Scientist: Which surface does this antibody Fv cover on its target, the bacterial transcriptional coactivator p15 (PC4) C-terminal domain-containing protein?

Colleague: Mostly strands, with a connecting loop and part of a helix. The structures and binding effects here are all computed, and none is measured.

Scientist: The target sequence is MANNKPTETLRDGSLKATIWKNDGEKGPFFSVSLTRIYTDAAGNYHDSDSFSGSELLRIAHLASRAYDRIADLRQAEANRPA

The starting Fv is VH: QVQLKESGPGLVAPSQSLSITCTVSGFSLTSNDVNWVRQPPGKGLEWLGMILSDDLKLYNSALKSRLSISKDNSKSQVFLKMNSLHTDDTARYYCAREDPYGKIYWGQGTTLTVSS VL: DIQMTQSPASLSASVGETVTITCRASGNINNELAWYQQKQGKSPQLLVYYADKLADGVPSRFSGSGSGTQYSLKINSLQPEDFGSYYCQHYWNFPRTFGGGTKLEIK

This is the structural model for those sequences.
Amino acid sequence: MANNKPTETLRDGSLKATIWKNDGEKGPFFSVSLTRIYTDAAGNYHDSDSFSGSELLRIAHLASRAYDRIADLRQAEANRPA
Amino acid sequence: QVQLKESGPGLVAPSQSLSITCTVSGFSLTSNDVNWVRQPPGKGLEWLGMILSDDLKLYNSALKSRLSISKDNSKSQVFLKMNSLHTDDTARYYCAREDPYGKIYWGQGTTLTVSS
Amino acid sequence: DIQMTQSPASLSASVGETVTITCRASGNINNELAWYQQKQGKSPQLLVYYADKLADGVPSRFSGSGSGTQYSLKINSLQPEDFGSYYCQHYWNFPRTFGGGTKLEIK
């Protein structure tokens, strides 16, 4: 498979965390993209990696959820047969 | 237990408006998104739009001018309104919960017939 | 808009056979792809989400696979209860769109 693979998405309304599994020299590791969707004046939808002050606590919570999921994913990798 | 129940008028004349209410239980509208989907008789599924837990509303672009989605978090209700009905709008209308992990749970659907 | 092309539109198979249904997206959907089963006169039911994750209570004879623009649903050892219609749907961006469906019939 590719070196960077999306494995799980977590959502909080317009906020989204995507968990990626990456192939590293010391084995797989996980990284997270945090994004927000919004609509422009024409009604088109966009992703952004910028967040307002009122969104920061929600992003912090979403990041915490991703952190906990990554702990579970690391355990699942450790239990995988060689 | 997650439940979604759609309630609508059943039969409506062309050019009039549709209002369908989705009443939910077993989850909070402040932490879950709700999709609206329809299925014309004998045909496939068409996404109409959704309302996100933080109130962002998203619509199918082909239908956007005729659709309005809203909700009342305290009553656990989501509302679909469609204006200027045509016989082509005859379908079964579903609401569907999308949880924070992207899993989708469908209501039973309600049939709308648009006929003179 | 991302369009989902689902094939075949219909499929006949016998109990015990293995079948594969495919969906092609017109653009990358980053594994945000669901599969639904719809039995005659019933609501759709989730089988697979995020391309390859089984929903709770779904038998292990169902499996999803794929990435990027190409995705598949495989049903091993068909059972009588597996006959019905199947739909894919992406949820990567907006609008959400569905595949045209596959009617799986008993041979």

Numbering runs sequentially along each chain. I'll mark binder residues VH or VL, leaving target residues unmarked. What do VH P100Q and VL Y50F do together?

Colleague: They are predicted to improve binding, and the mutant becomes the working design. In CDR-H3, VH Gln100 keeps the backbone hydrogen bond with Arg11 and also reaches Arg65. In CDR-L2, VL Phe50 still lies along Pro6, Thr7 and Glu8 but loses tyrosine's hydrogen bond to Thr9, which therefore seems dispensable.

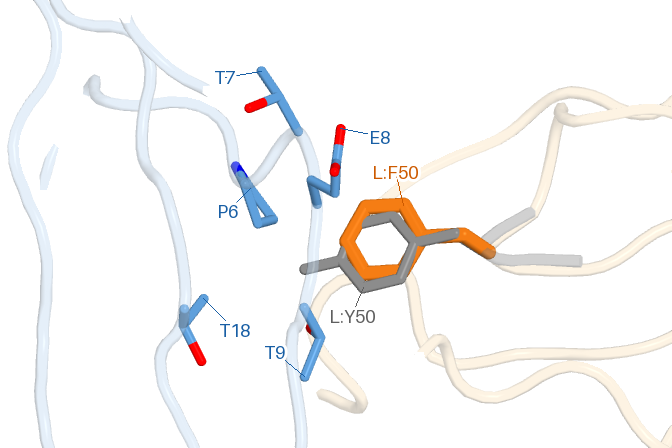
VL Y50F near target Pro6 to Thr9, with the old side chain gray, the new one orange and target residues blue. Throughout, dashed lines are the polar contacts of just the one model drawn; the text counts only contacts that most of the models share.

Scientist: What about VH L58A with VL F50Y and W92N?

Colleague: That is predicted to be neutral, so the working design stays. VH Ala58 settles against Tyr45, which leucine only grazes, and VL Tyr50 regains the Thr9 bond. VL Asn92 loses the backbone hydrogen bond to Lys16. Gains and losses may cancel.

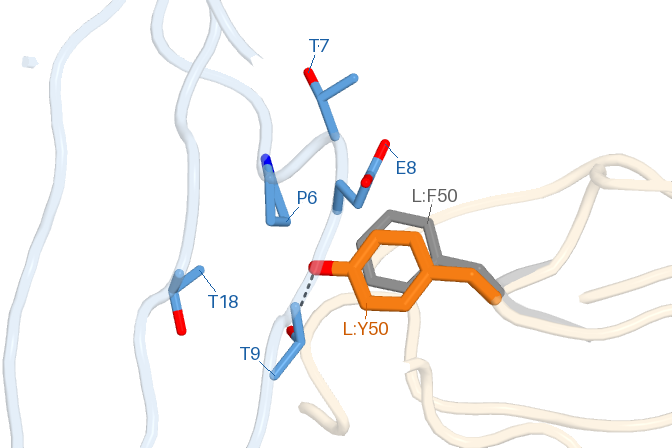
VL F50Y beside target Pro6, Thr7, Glu8 and Thr9.

Scientist: And VH S53H and D54T with VL R96Y?

Colleague: Predicted affinity is much lower. In CDR-H2, VH Asp54 fits against Gly13, hydrogen-bonds to Ser14 and forms a salt bridge with Arg58. Uncharged threonine gives all that up, which probably outweighs the new hydrogen bonds from VH His53 to Asp12 and VL Tyr96 to Arg11.

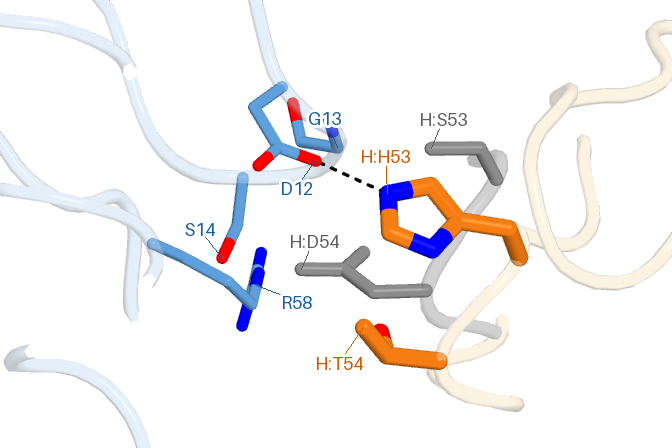
VH D54T and S53H with target Asp12, Gly13, Ser14 and Arg58.

Scientist: How does VH D33T fare with VL N30A?

Colleague: The pair is predicted to impair binding. VH Thr33 loses a faint contact with Gly13, and the shorter VL Ala30 hardly reaches Pro6, where asparagine rests. The bond from VL Trp92 to Lys16 also goes, so small losses may add up.

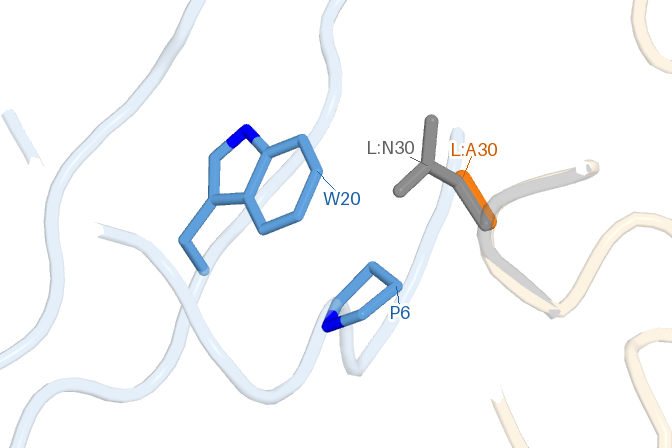
VL N30A near target Pro6 and Trp20.

Scientist: Suppose we combine VH L52I and L58N with VL P95L?

Colleague: That is predicted to be strongly deleterious. VH Ile52 still covers Gly13 and Ser14, VH Asn58 hydrogen-bonds to Tyr45, and VL Leu95 meets that ring too. However, VH Asp54 loses its close fit with Ser14 and Arg58, and VH Leu56 leaves Ile37, suggesting that CDR-H2 sits less well.

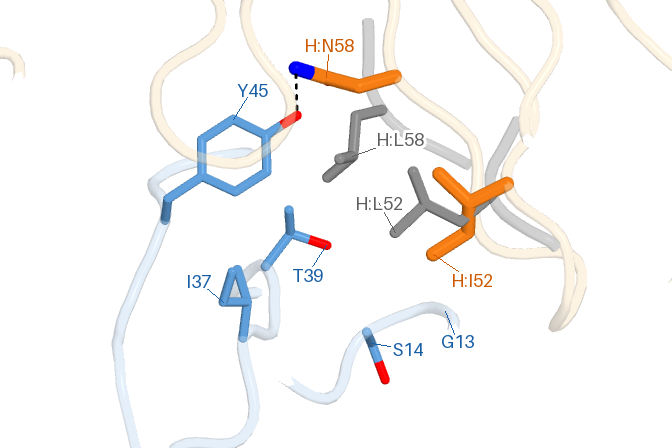
VH L52I and L58N with target Gly13, Ser14, Ile37 and Tyr45.

Scientist: What happens with VL F94Y and R96K, both in CDR-L3?

Colleague: Predicted affinity is about the same, and neither edit is kept. VL Tyr94 covers Ile37 and Tyr45 as phenylalanine does, though without its backbone bond to Tyr45. VL Lys96 removes a close approach of like charges at Arg11, but the contacts of VH Gln100 with Arg65 and VL Trp92 with Lys16 are lost.

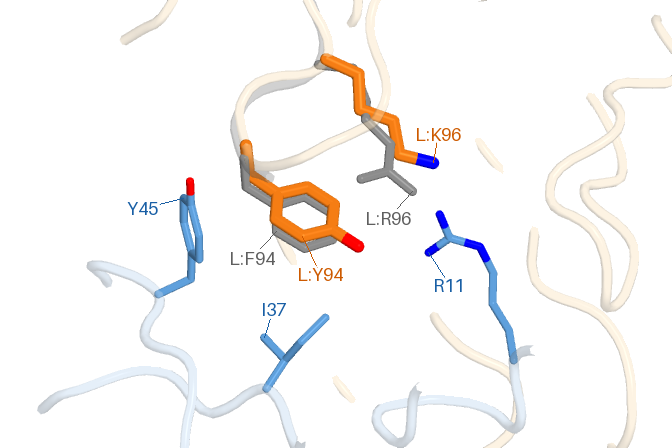
VL F94Y and R96K near target Arg11, Ile37 and Tyr45.

Scientist: And VH D33G with D99E?

Colleague: Predicted affinity is lower. The two aspartates only brush Gly13 and Arg11, respectively, and neither replacement holds a contact. Such small changes don't readily explain the result.

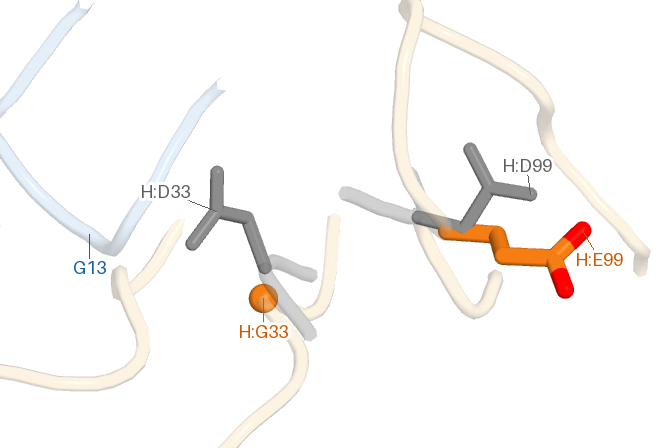
VH D33G and D99E near target Gly13.

Scientist: How about VH L58W with VL F50L?

Colleague: They are predicted to impair binding severely. VH Trp58 reaches Tyr45, but VL Leu50 loses Pro6, and VH Asp54 fits less closely against Arg58. Leucine may cover the strand less well than a flat ring, or tryptophan's bulk may disturb CDR-H2.

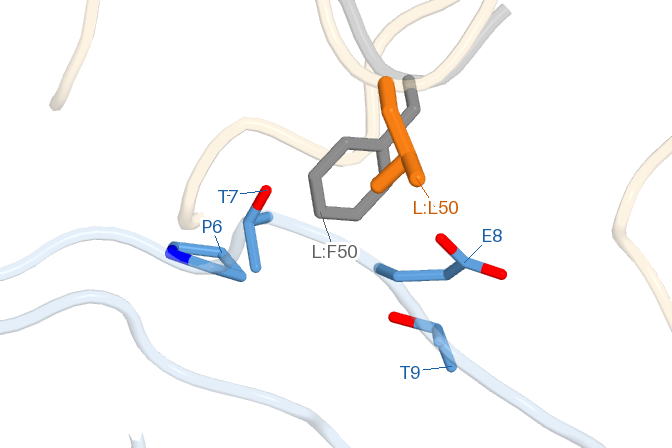
VL F50L beside target Pro6, Thr7, Glu8 and Thr9.

Scientist: What does VH L58A do alongside VL F94L?

Colleague: This mutant is predicted to be beneficial and becomes the working design. VL Leu94 keeps hydrophobic contact with Ile37 and Tyr45. VH Ala58 rests on Tyr45, the VH Tyr59 backbone hydrogen-bonds to it, and framework VH Lys64 shifts its bond from Ala42 to Gly43. Alanine may allow a closer approach, though its effect isn't isolated.

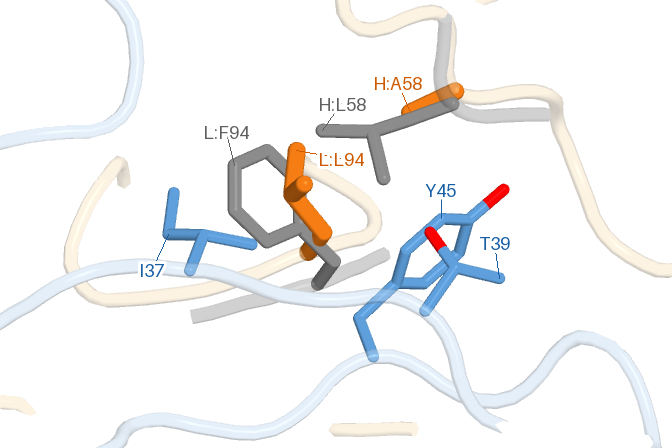
VL F94L and VH L58A with target Ile37, Thr39 and Tyr45.

Scientist: What about VH Y101K and VL E32Y?

Colleague: They are predicted to be deleterious. VH Lys101 gives up tyrosine's contact with Leu10. In CDR-L1, VL Tyr32 still bonds to Thr9 and adds Pro6, but cannot make glutamate's salt bridges with Arg11 and Lys16. VH Gln100 also loses its backbone bond with Arg11. A new salt bridge from VH Asp33 to Arg11 apparently cannot compensate.

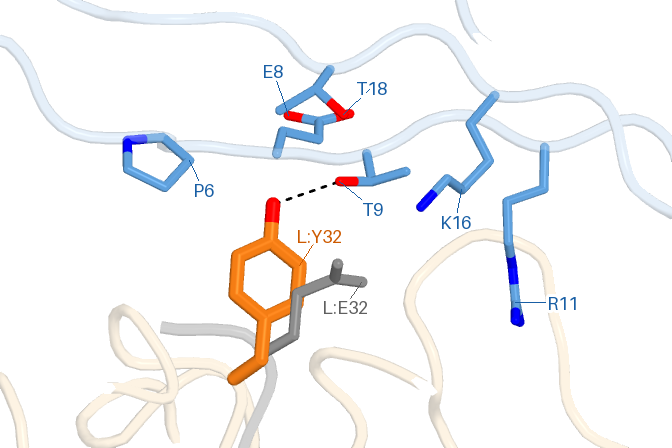
VL E32Y among target Pro6, Thr9, Arg11 and Lys16.

Scientist: And VH L56W with VL N30I?

Colleague: Predicted affinity is lower. VH Trp56 extends beyond Ile37 to Ser14 and Tyr38, while VL Ile30 fits against Pro6 and Trp20, previously only grazed. The added contacts leave the decline unexplained.

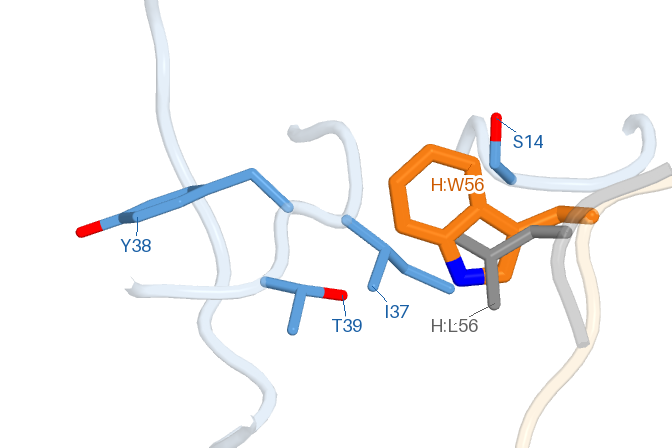
VH L56W near target Ser14, Ile37 and Tyr38.

Scientist: How does VH N32D fare with VL W92H and L94F?

Colleague: Predicted affinity is higher, and all three edits enter the working design. VL Phe94 covers Ile37 and Tyr45 like leucine, VL His92 loses the backbone bond to Lys16, and VH 32 has no lasting contact before or after. The benefit may be indirect, since VH Gln100 now nestles against Arg11 and its backbone bonds to Arg65.

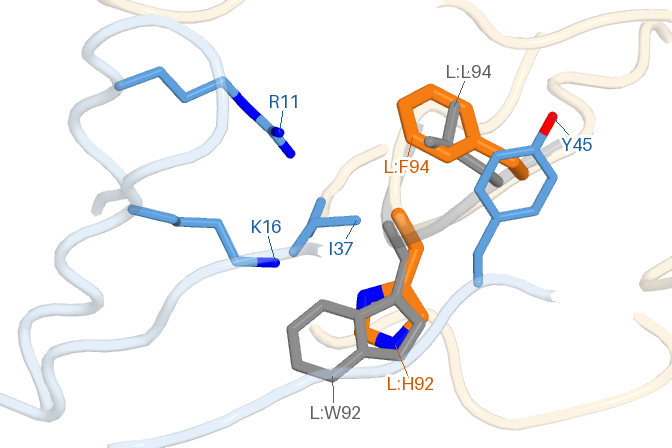
VL L94F and W92H with target Arg11, Lys16, Ile37 and Tyr45.

Scientist: What do VH L52G and VL F94E do?

Colleague: A large loss of affinity is predicted. With no side chain, VH Gly52 leaves Gly13 and Ser14. VL Glu94 keeps Tyr45 but loses Ile37, and its charge probably suits that hydrophobic patch poorly.

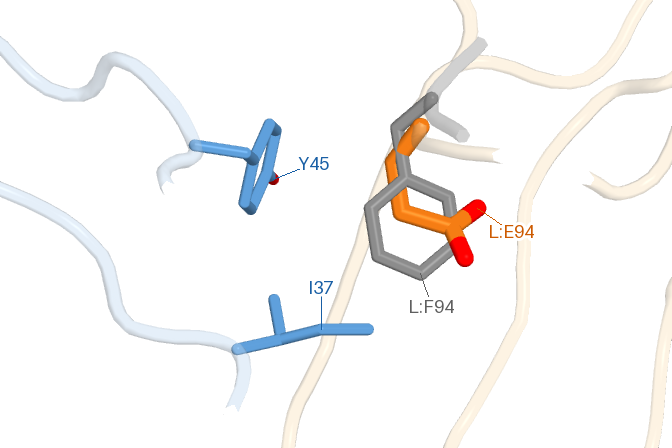
VL F94E beside target Ile37 and Tyr45.

Scientist: And VL N31K with F94D?

Colleague: These are predicted to impair binding sharply. VL Lys31 touches Pro6 as asparagine does, while VL Asp94 loses Ile37. Both acids at VL 94 share that loss, suggesting a need for hydrophobic cover, although each comes with another edit.

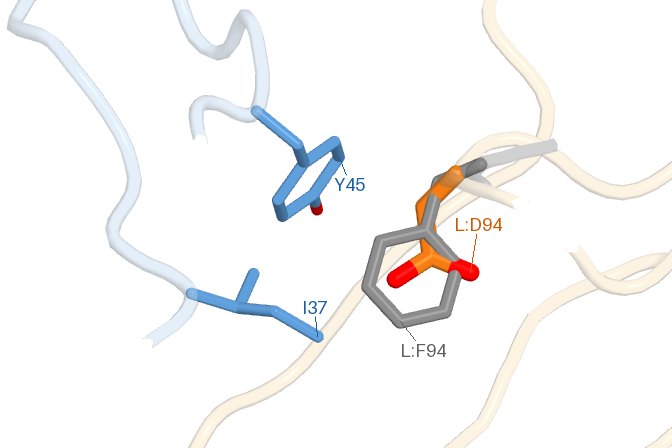
VL F94D beside target Ile37 and Tyr45.

Scientist: What about VH Q100E with VL F50S?

Colleague: Predicted affinity is far lower. VH Glu100 keeps the backbone bond with Arg11 and still touches Arg65, but forms no salt bridge, and it loses the close fit with Arg11 and the bond to Arg65. VL Ser50 is probably too small to cover Pro6 through Thr9 as phenylalanine does.

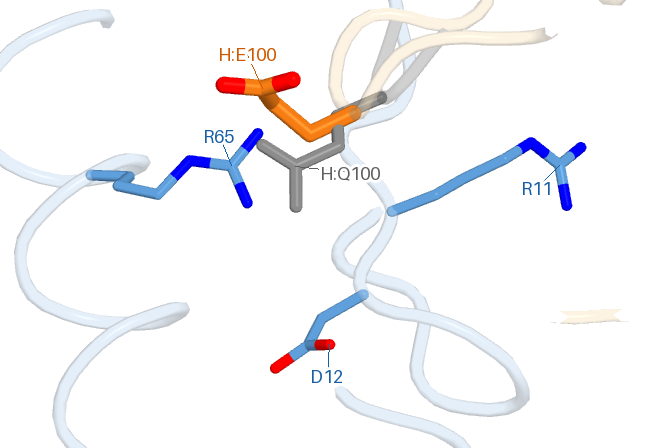
VH Q100E near target Arg11, Asp12 and Arg65.

Scientist: Which design is best overall?

Colleague: The one with VH N32D, L58A and P100Q plus VL Y50F and W92H. Its predicted affinity is much higher than the starting design's, and its interface is modelled with confidence.

Its sequence is VH: QVQLKESGPGLVAPSQSLSITCTVSGFSLTSDDVNWVRQPPGKGLEWLGMILSDDLKAYNSALKSRLSISKDNSKSQVFLKMNSLHTDDTARYYCAREDQYGKIYWGQGTTLTVSS VL: DIQMTQSPASLSASVGETVTITCRASGNINNELAWYQQKQGKSPQLLVYFADKLADGVPSRFSGSGSGTQYSLKINSLQPEDFGSYYCQHYHNFPRTFGGGTKLEIK

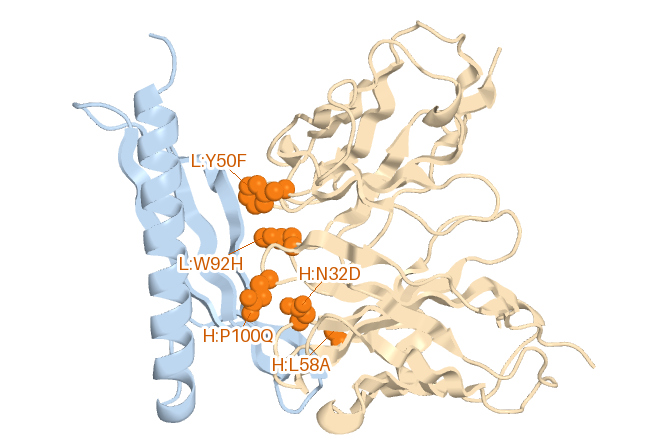
The final complex, with the target pale blue, the binder pale orange and side chains that differ from the start as orange spheres.

Scientist: So what does this target want from a binder?

Colleague: The edits come in groups, so individual roles are inferred. The predictions favor acids facing its basic residues: VH Asp54 at Arg58, and VL Glu32 at Arg11 and Lys16. They favor an aromatic ring at VL 50 along Pro6 to Thr9, and a hydrophobic side chain at VL 94 over Ile37 and Tyr45, with a small VH Ala58 alongside. The best design also has VH Gln100 against Arg11 and Arg65, VH Leu52 over Gly13 and Ser14, and VH Tyr101 on Leu10. They argue against acids at VL 94, losing the ring at VL 50, removing those salt bridges and adding tryptophan at VH 56 or 58.